# Nanobody design review: a small, acid-soluble spore protein

The target is a bacterial small, acid-soluble spore protein of the alpha/beta type.

Target sequence: MSGKKNKKIDLKNLEPEEKLKYEIAEELGLLDKVMQNGWRSLSSKETGRIGGMITRRKRMQQAEDNGRKDQEVQ

Starting nanobody: QVQLQESGGGLVQAGGSLRLSCAASGSTSDIRRMGWYRQAPGKEREFVAAIGYFGKTDYRDSVKGRFTISRDNAKNTVYLQMNSLKPEDTAVYYCAASEIALPDPPDYWGQGTQVTVSS

Computed backbone of the complex, before any changes:
């Protein structure tokens, strides 16, 4: 058995797509579980919640970006 | 390691506002969760508010709508805006921080700042 711990996840250096996934995990209260036990520790229900929220967040972000471009005022 | 310094406490009339600040220094690069707890005389320390690295906020029910937590990751500083203060909010307020996003207890504590709300 290796005595080395798994590589520590560095939240400051996440790729953009990974950042969204961790951010959603944080929002749903699952970040601690993921950081401690890995993504594979999540149930199918928890994984489904994350997937659904990723989709919702991307739609909301696109709407906000489009509105910001159209309505950007001081 | 990590030092937390609170400021902004004081005496205020009921209905008033205070803004607490907590600056983290030292080995701060891995602080993921920051927050505030409070302790009134003769009571156990209780959770008030916390904010995650990505901005997820959590509040004690009795302060929702009145308190707002925010953070500046670049400055390693967390803020607590306390509005509509009530005498029951009187307590020593402690800043807390965790290097990993794990639950209580936090890894680091400040010395506390007194908040006193008079009627």
């Amino acid at each position: 058995m290796s005595g080395k711990k798994n590589k520590k996840i560095d939240l400051k250096n996440l790729e953009p797509e990974e950042k969204l996934k961790y951010e959603i995990a944080e929002e749903l209260g699952l970040l601690d579980k993921v950081m401690q036990n890995g993504w594979r520790s999540l149930s199918s229900k928890e994984t489904g919640r994350i997937g659904g929220m990723i989709t919702r967040r991307k739609r909301m972000q696109q709407a906000e970006d489009n509105g910001r471009k159209d309505q950007e005022v001081q | 390691q990590v030092q937390l310094q609170e400021s902004g406490g004081g005496l205020v009339q009921a209905g008033g506002s205070l803004r607490l600040s907590c600056a983290a220094s030292g080995s701060t690069s891995d602080i993921r969760r920051m927050g505030w707890y409070r302790q009134a005389p003769g009571k156990e320390r209780e959770f008030v508010a916390a904010i995650g690295y990505f901005g997820k906020t959590d509040y004690r029910d009795s302060v929702k709508g009145r308190f707002t937590i925010s953070r500046d990751n670049a400055k390693n500083t967390v803020y607590l805006q306390m509005n509509s203060l009530k005498p029951e909010d009187t307590a020593v307020y402690y800043c807390a921080a965790s290097e990993i996003a794990l639950p209580d207890p936090p890894d680091y504590w400040g010395q506390g700042t007194q908040v006193t709300v008079s009627s």

The site combines the target's loop residues Lys8, Leu11 and Lys12 with a largely helical stretch from Lys19 to Gln36, where acidic and hydrophobic side chains mix. Numbering is sequential along each chain, not by an antibody scheme. All structures and outcomes here are computed, and none comes from an experiment.

## 1. Positions 30 and 55

The binder changes are aspartate 30 to arginine and glycine 55 to proline. Asp30 forms a salt bridge with target Lys8, and the Gly55 backbone hydrogen-bonds to target Glu26. The calculation disfavors the variant and finds no reliable pose. Arginine may repel Lys8, while proline lacks an amide hydrogen to donate.

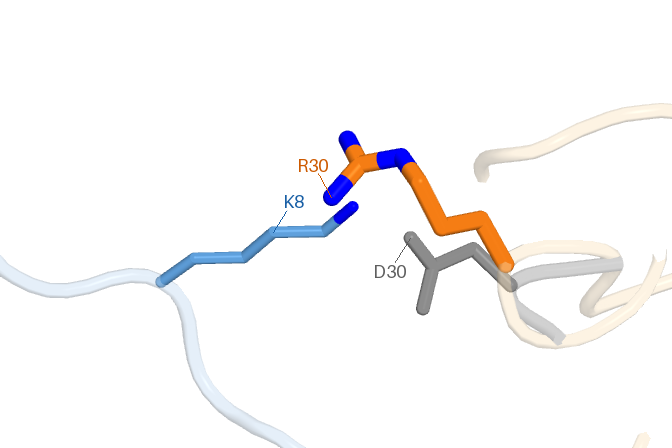
Aspartate 30 to arginine, overlaid on the earlier pose near target Lys8, with the old side chain gray, the new orange and the target blue. Each close-up shows one of several predicted models, with close polar atoms joined by dashes; the text counts only contacts that most of the models share.

## 2. Positions 32 and 54

Arginine 32 to phenylalanine accompanies phenylalanine 54 to leucine. Arg32 touches target Leu11 and Met35 and hydrogen-bonds to the Ile9 backbone; Phe54 lies against target Leu11, Lys19, Tyr22, Glu23 and Glu26. The pair is expected to reduce affinity. Placement is uncertain, but leucine may underfill the ring's space.

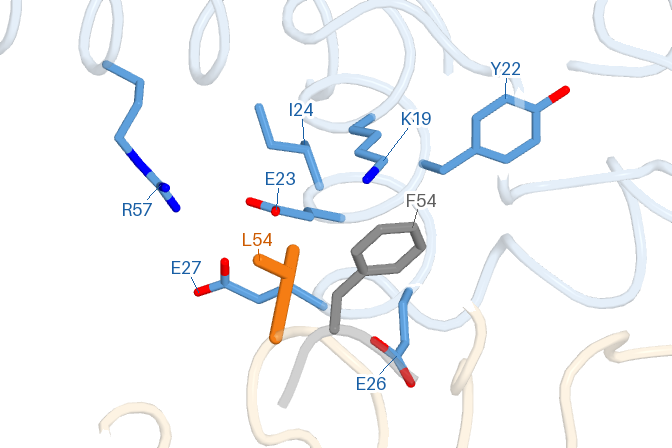
Phenylalanine 54 to leucine, near target Lys19, Tyr22, Glu23 and Glu26.

## 3. Positions 32 and 53

This variant changes arginine 32 to lysine, beside target Met35, and tyrosine 53 to arginine, against target Leu11 and Lys12. It is disfavored by the calculation. No dependable pose emerges, though added positive charge plausibly suits the lysine-rich target loop poorly.

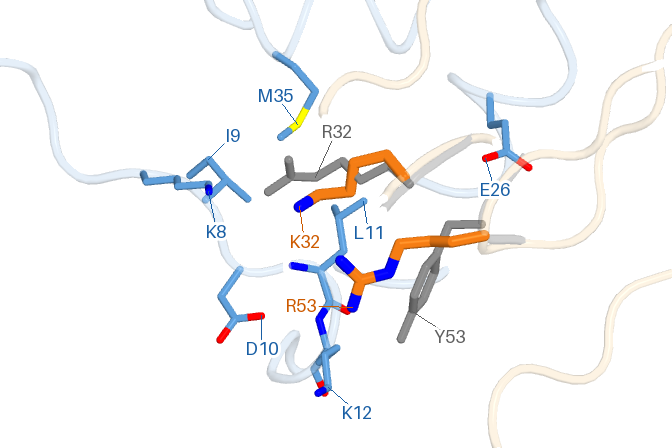
Arginine 32 to lysine and tyrosine 53 to arginine, overlaid on the earlier pose near target Leu11, Lys12 and Met35.

## 4. Positions 52 and 54

Glycine 52 to arginine joins phenylalanine 54 to lysine. Gly52 grazes target Glu26, while Phe54 rests on that helix. Predicted affinity falls, and the pose is unresolved. Crowding at 52 or loss of aromatic packing may outweigh any attraction to the target's glutamates.

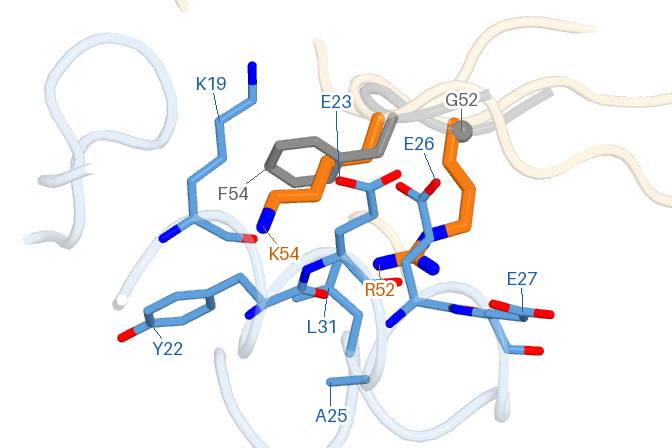
Glycine 52 to arginine and phenylalanine 54 to lysine, overlaid on the earlier pose near target Tyr22 and Glu26.

## 5. Positions 56 and 101

The changes are lysine 56 to asparagine and alanine 101 to serine. Lys56 contacts target Glu26 and Glu27, and Ala101 meets target Leu31. The calculation is essentially indifferent, so neither is kept. Without a trustworthy pose, contacts cannot explain this tolerance.

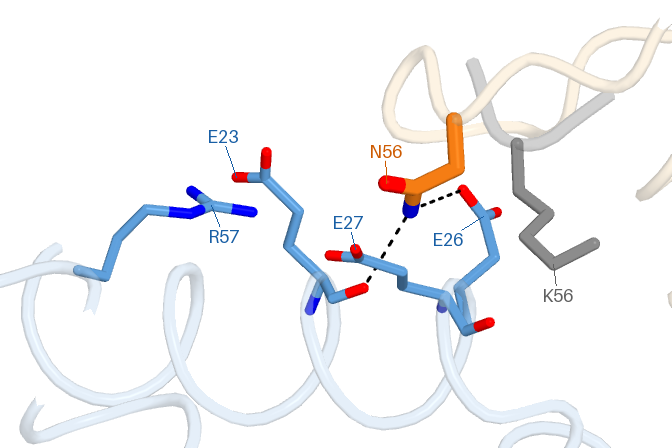
Lysine 56 to asparagine, near target Glu26 and Glu27.

## 6. Positions 29 and 53

Serine 29 to lysine comes with tyrosine 53 to asparagine. Ser29 brushes target Lys12, and Tyr53 covers target Leu11 and Lys12. The calculation disfavors the pair and cannot place it reliably. Lysine may repel Lys12, and asparagine offers Leu11 little hydrophobic surface.

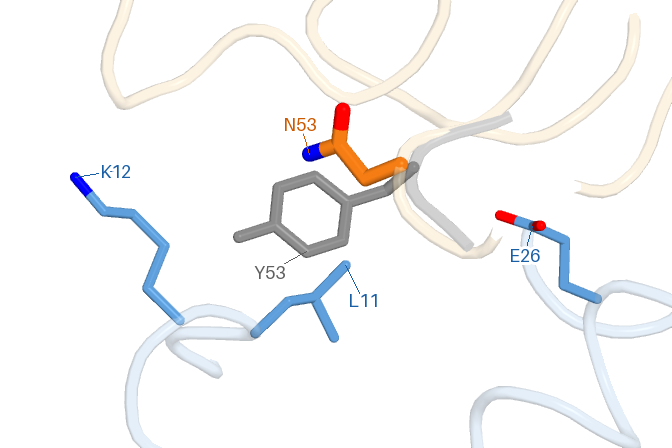
Tyrosine 53 to asparagine, overlaid on the earlier pose near target Leu11 and Lys12.

## 7. Positions 32 and 53

Arginine 32 to leucine and tyrosine 53 to valine replace two residues touching target Leu11. The variant is expected to enhance affinity and becomes the best design so far. Leu32 makes only glancing contacts, Val53 retains Leu11 and the backbone bond to target Glu26, and binder Phe54 gains target Leu14 and Leu31. Smaller nonpolar neighbors may let that ring settle deeper, though neither change is isolated.

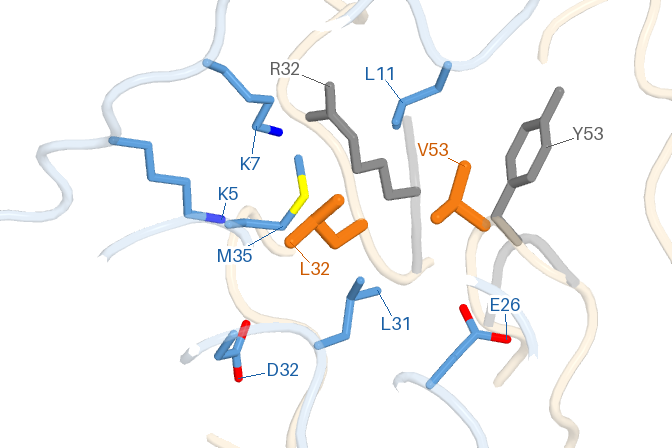
Arginine 32 to leucine and tyrosine 53 to valine, near target Leu11, Glu26 and Met35.

## 8. Positions 29 and 53

Next come serine 29 to aspartate and valine 53 to tyrosine. Ser29 now has no stable contact, while Val53 touches target Leu11. The calculation favors the variant, and both changes carry forward. Asp29 forms a salt bridge with target Lys12, and Tyr53 keeps valine's contacts. The charge pair is a likely reason, although tyrosine may contribute.

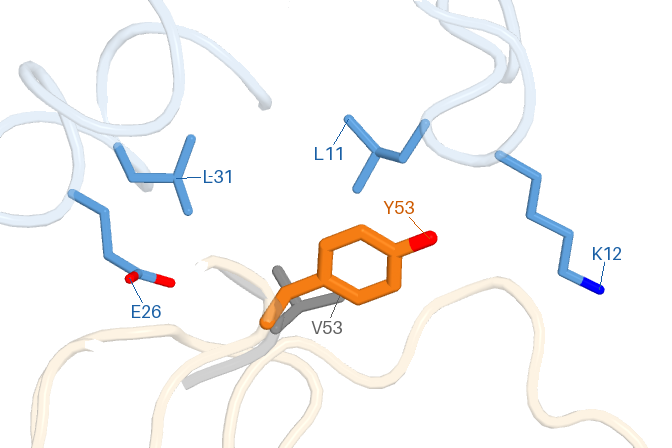
Valine 53 to tyrosine, near target Leu11, Lys12 and Glu26.

## 9. Positions 29 and 101

Aspartate 29 to isoleucine is paired with alanine 101 to valine. Asp29 pairs with target Lys12; Ala101 touches target Leu31 and bonds through its backbone to target Asp32. Predicted affinity drops sharply, with no reliable pose. Isoleucine cannot form the salt bridge, and branched valine may crowd the helix.

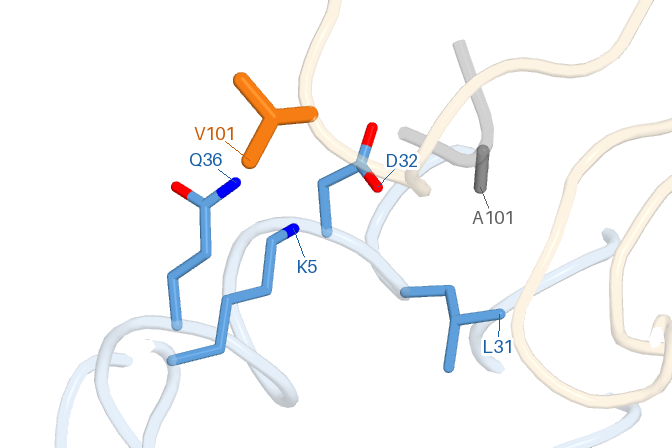
Alanine 101 to valine, overlaid on the earlier pose near target Leu31 and Asp32.

## 10. Positions 32 and 55

This variant changes leucine 32 to valine and glycine 55 to lysine. Leu32 rests against target Leu31, and Gly55 hydrogen-bonds to target Glu26. It is disfavored by the calculation. Val32 scarcely reaches Leu31, while Lys55 keeps the backbone bond. Looser packing or strain from replacing glycine could be responsible.

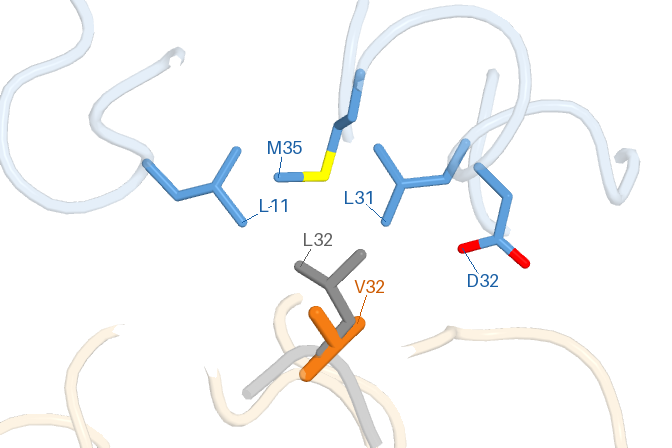
Leucine 32 to valine, near target Leu11 and Leu31.

## 11. Positions 100 and 102

In CDR3, isoleucine 100 to arginine joins leucine 102 to tyrosine. The old side chains touch target Asp32 and Gly29, respectively. Expected affinity is about unchanged, and neither is adopted. Both contacts persist, while Arg100 hydrogen-bonds to target Gln36 and Tyr102 to the target's Glu26 backbone. These bonds may only repay the cost of displacing water.

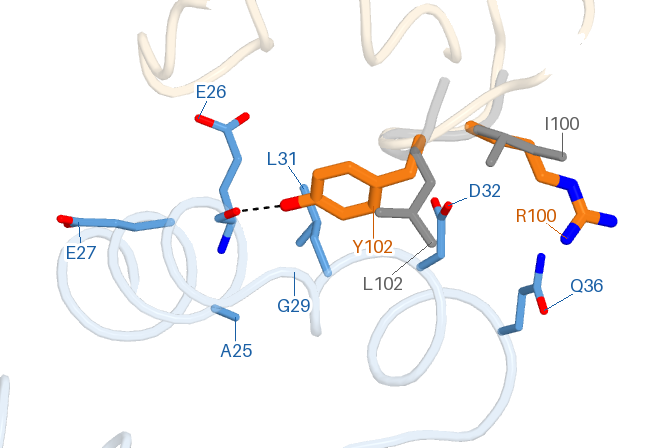
Isoleucine 100 to arginine and leucine 102 to tyrosine, near target Glu26, Gly29, Asp32 and Gln36.

## 12. Positions 32 and 99

The changes are leucine 32 to histidine and glutamate 99 to aspartate. Leu32 contacts target Leu31, whereas Glu99 has no consistent partner. The calculation strongly disfavors them. His32 lies against target Leu11 and Met35 instead, and binder Ala101 also loses Leu31. A polar ring may disturb this hydrophobic patch, or Asp99 may shift CDR3.

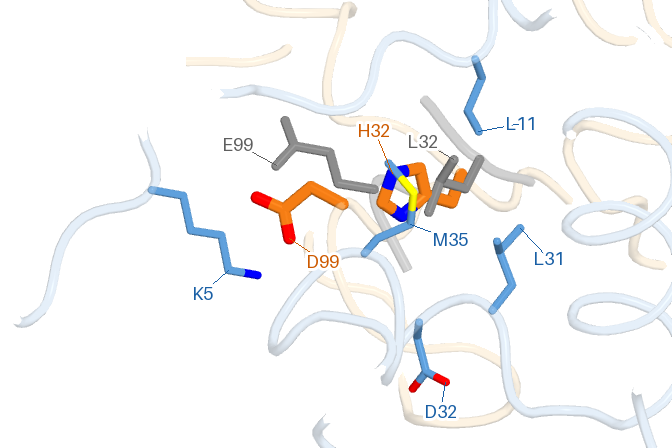
Leucine 32 to histidine and glutamate 99 to aspartate, near target Leu11, Leu31 and Met35.

## 13. Positions 32 and 53

Leucine 32 to valine and tyrosine 53 to phenylalanine alter residues touching target Leu31 and Leu11, respectively. The variant is expected to reduce affinity substantially. Val32 only skims those leucines, and binder Phe54 loses target Leu14 and Leu31. That loosening probably outweighs new packing of Phe53 on target Lys12 and binder Leu102 on target Asp32.

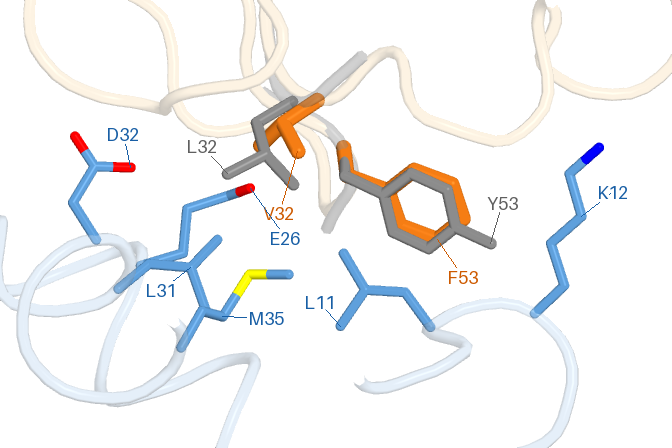
Leucine 32 to valine and tyrosine 53 to phenylalanine, near target Leu11, Lys12 and Leu31.

## 14. Positions 52 and 56

Glycine 52 to alanine accompanies lysine 56 to arginine. Gly52 lightly touches target Glu26, and Lys56 lies along target Glu26 and Glu27. The calculation disfavors the pair. Ala52 now presses on Glu26, while Arg56 keeps its backbone bond there but loses Glu27. The added methyl may crowd Glu26, or the lost contact may matter.

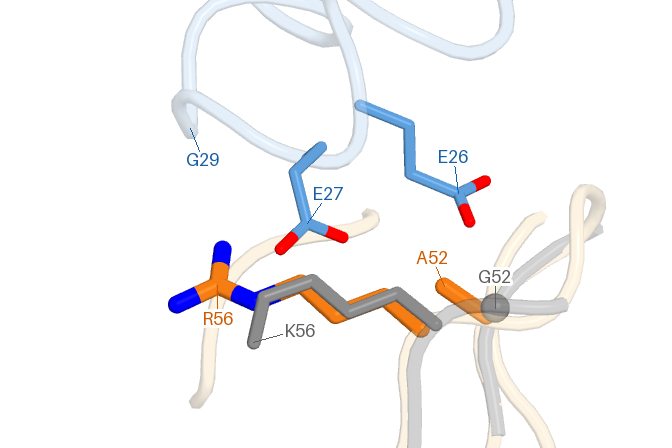
Glycine 52 to alanine and lysine 56 to arginine, near target Glu26 and Glu27.

## 15. Positions 56 and 100

This variant changes lysine 56 to histidine, beside target Glu26 and Glu27, and isoleucine 100 to histidine, beside target Asp32. The prediction is roughly level, so the best design so far stands. His56 preserves lysine's contacts and His100 only grazes Asp32, suggesting some freedom at both positions.

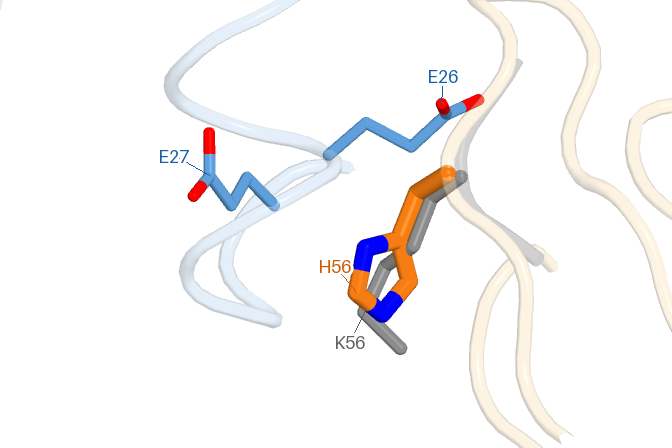
Lysine 56 to histidine, near target Glu26 and Glu27.

## 16. Positions 54 and 102

Phenylalanine 54 to tyrosine comes with leucine 102 to valine. Phe54 nestles between the target's leucines and the helix bearing Tyr22; Leu102 touches target Gly29 and bonds through its backbone to target Asp32. A large loss of affinity is predicted, without a dependable pose. The hydroxyl may be costly to bury, and valine may fall short of Gly29.

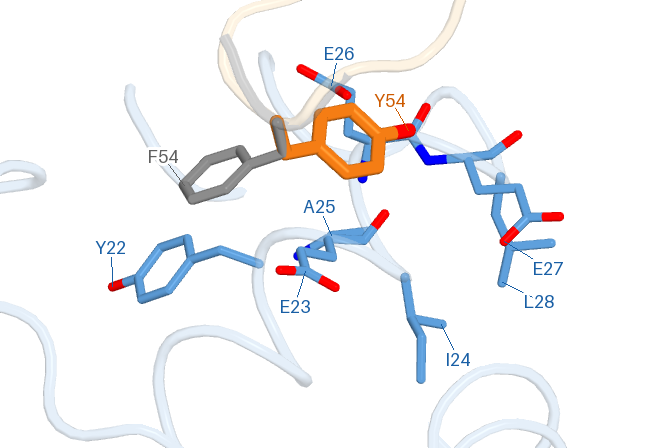
Phenylalanine 54 to tyrosine, overlaid on the earlier pose near target Tyr22, Glu23 and Glu26.

## 17. Positions 99 and 104

Glutamate 99 to tyrosine and aspartate 104 to glycine replace CDR3 residues with no lasting target contact. The calculation favors the variant, and both are kept. Tyr99 just brushes target Asp32, and Gly104 has no steady partner, so contacts explain little. Removing negative charge near an acidic surface may help.

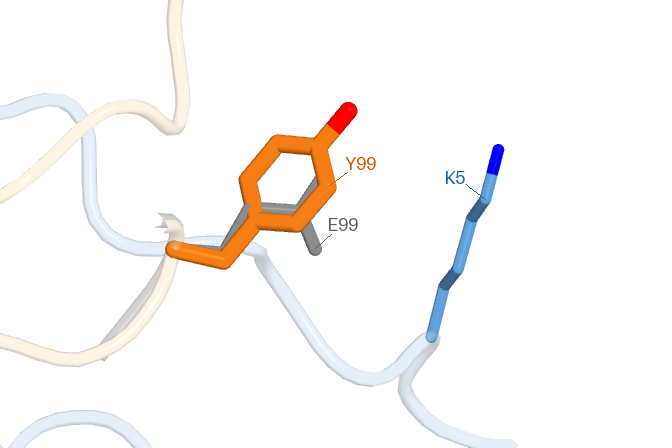
Glutamate 99 to tyrosine, with target Lys5.

## What the target wants

Variant 17 is the best overall, strongly favored by the calculation over the start, with moderate confidence in its modelled interface. It carries serine 29 to aspartate, arginine 32 to leucine, glutamate 99 to tyrosine and aspartate 104 to glycine.

Final nanobody: QVQLQESGGGLVQAGGSLRLSCAASGSTDDILRMGWYRQAPGKEREFVAAIGYFGKTDYRDSVKGRFTISRDNAKNTVYLQMNSLKPEDTAVYYCAASYIALPGPPDYWGQGTQVTVSS

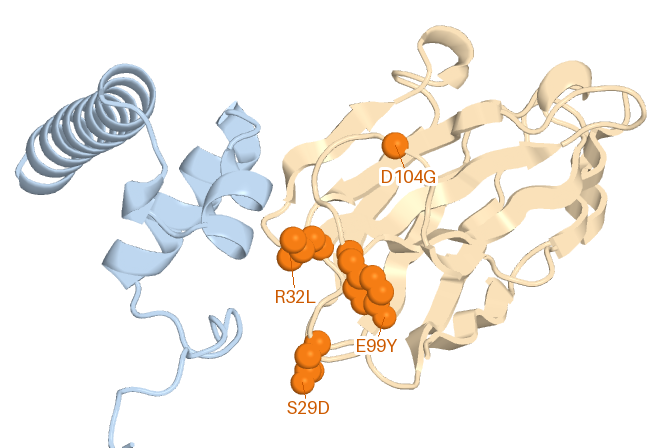
The final complex, with the target pale blue, the binder pale orange and side chains that differ from the start as orange spheres.

The predictions favor an interface centered on CDR2: phenylalanine at 54 among the target's leucines and Tyr22, tyrosine at 53 against target Leu11, and the backbone of 53 to 56 bonding to target Glu26, with glycines at 52 and 55. In CDR1 they favor aspartates at 29 and 30, facing target Lys12 and Lys8, and leucine at 32. In CDR3, small Ala101 and nonpolar Leu102 meet target Leu31 and Gly29, and both backbones bond to target Asp32. Binder positions 56 and 100 appear more tolerant.

The predictions argue against positive charge facing the target's lysines, replacing binder Phe54 or either of those glycines, and valine or histidine at binder position 32. Because every variant carries two changes, each single-position preference remains an inference.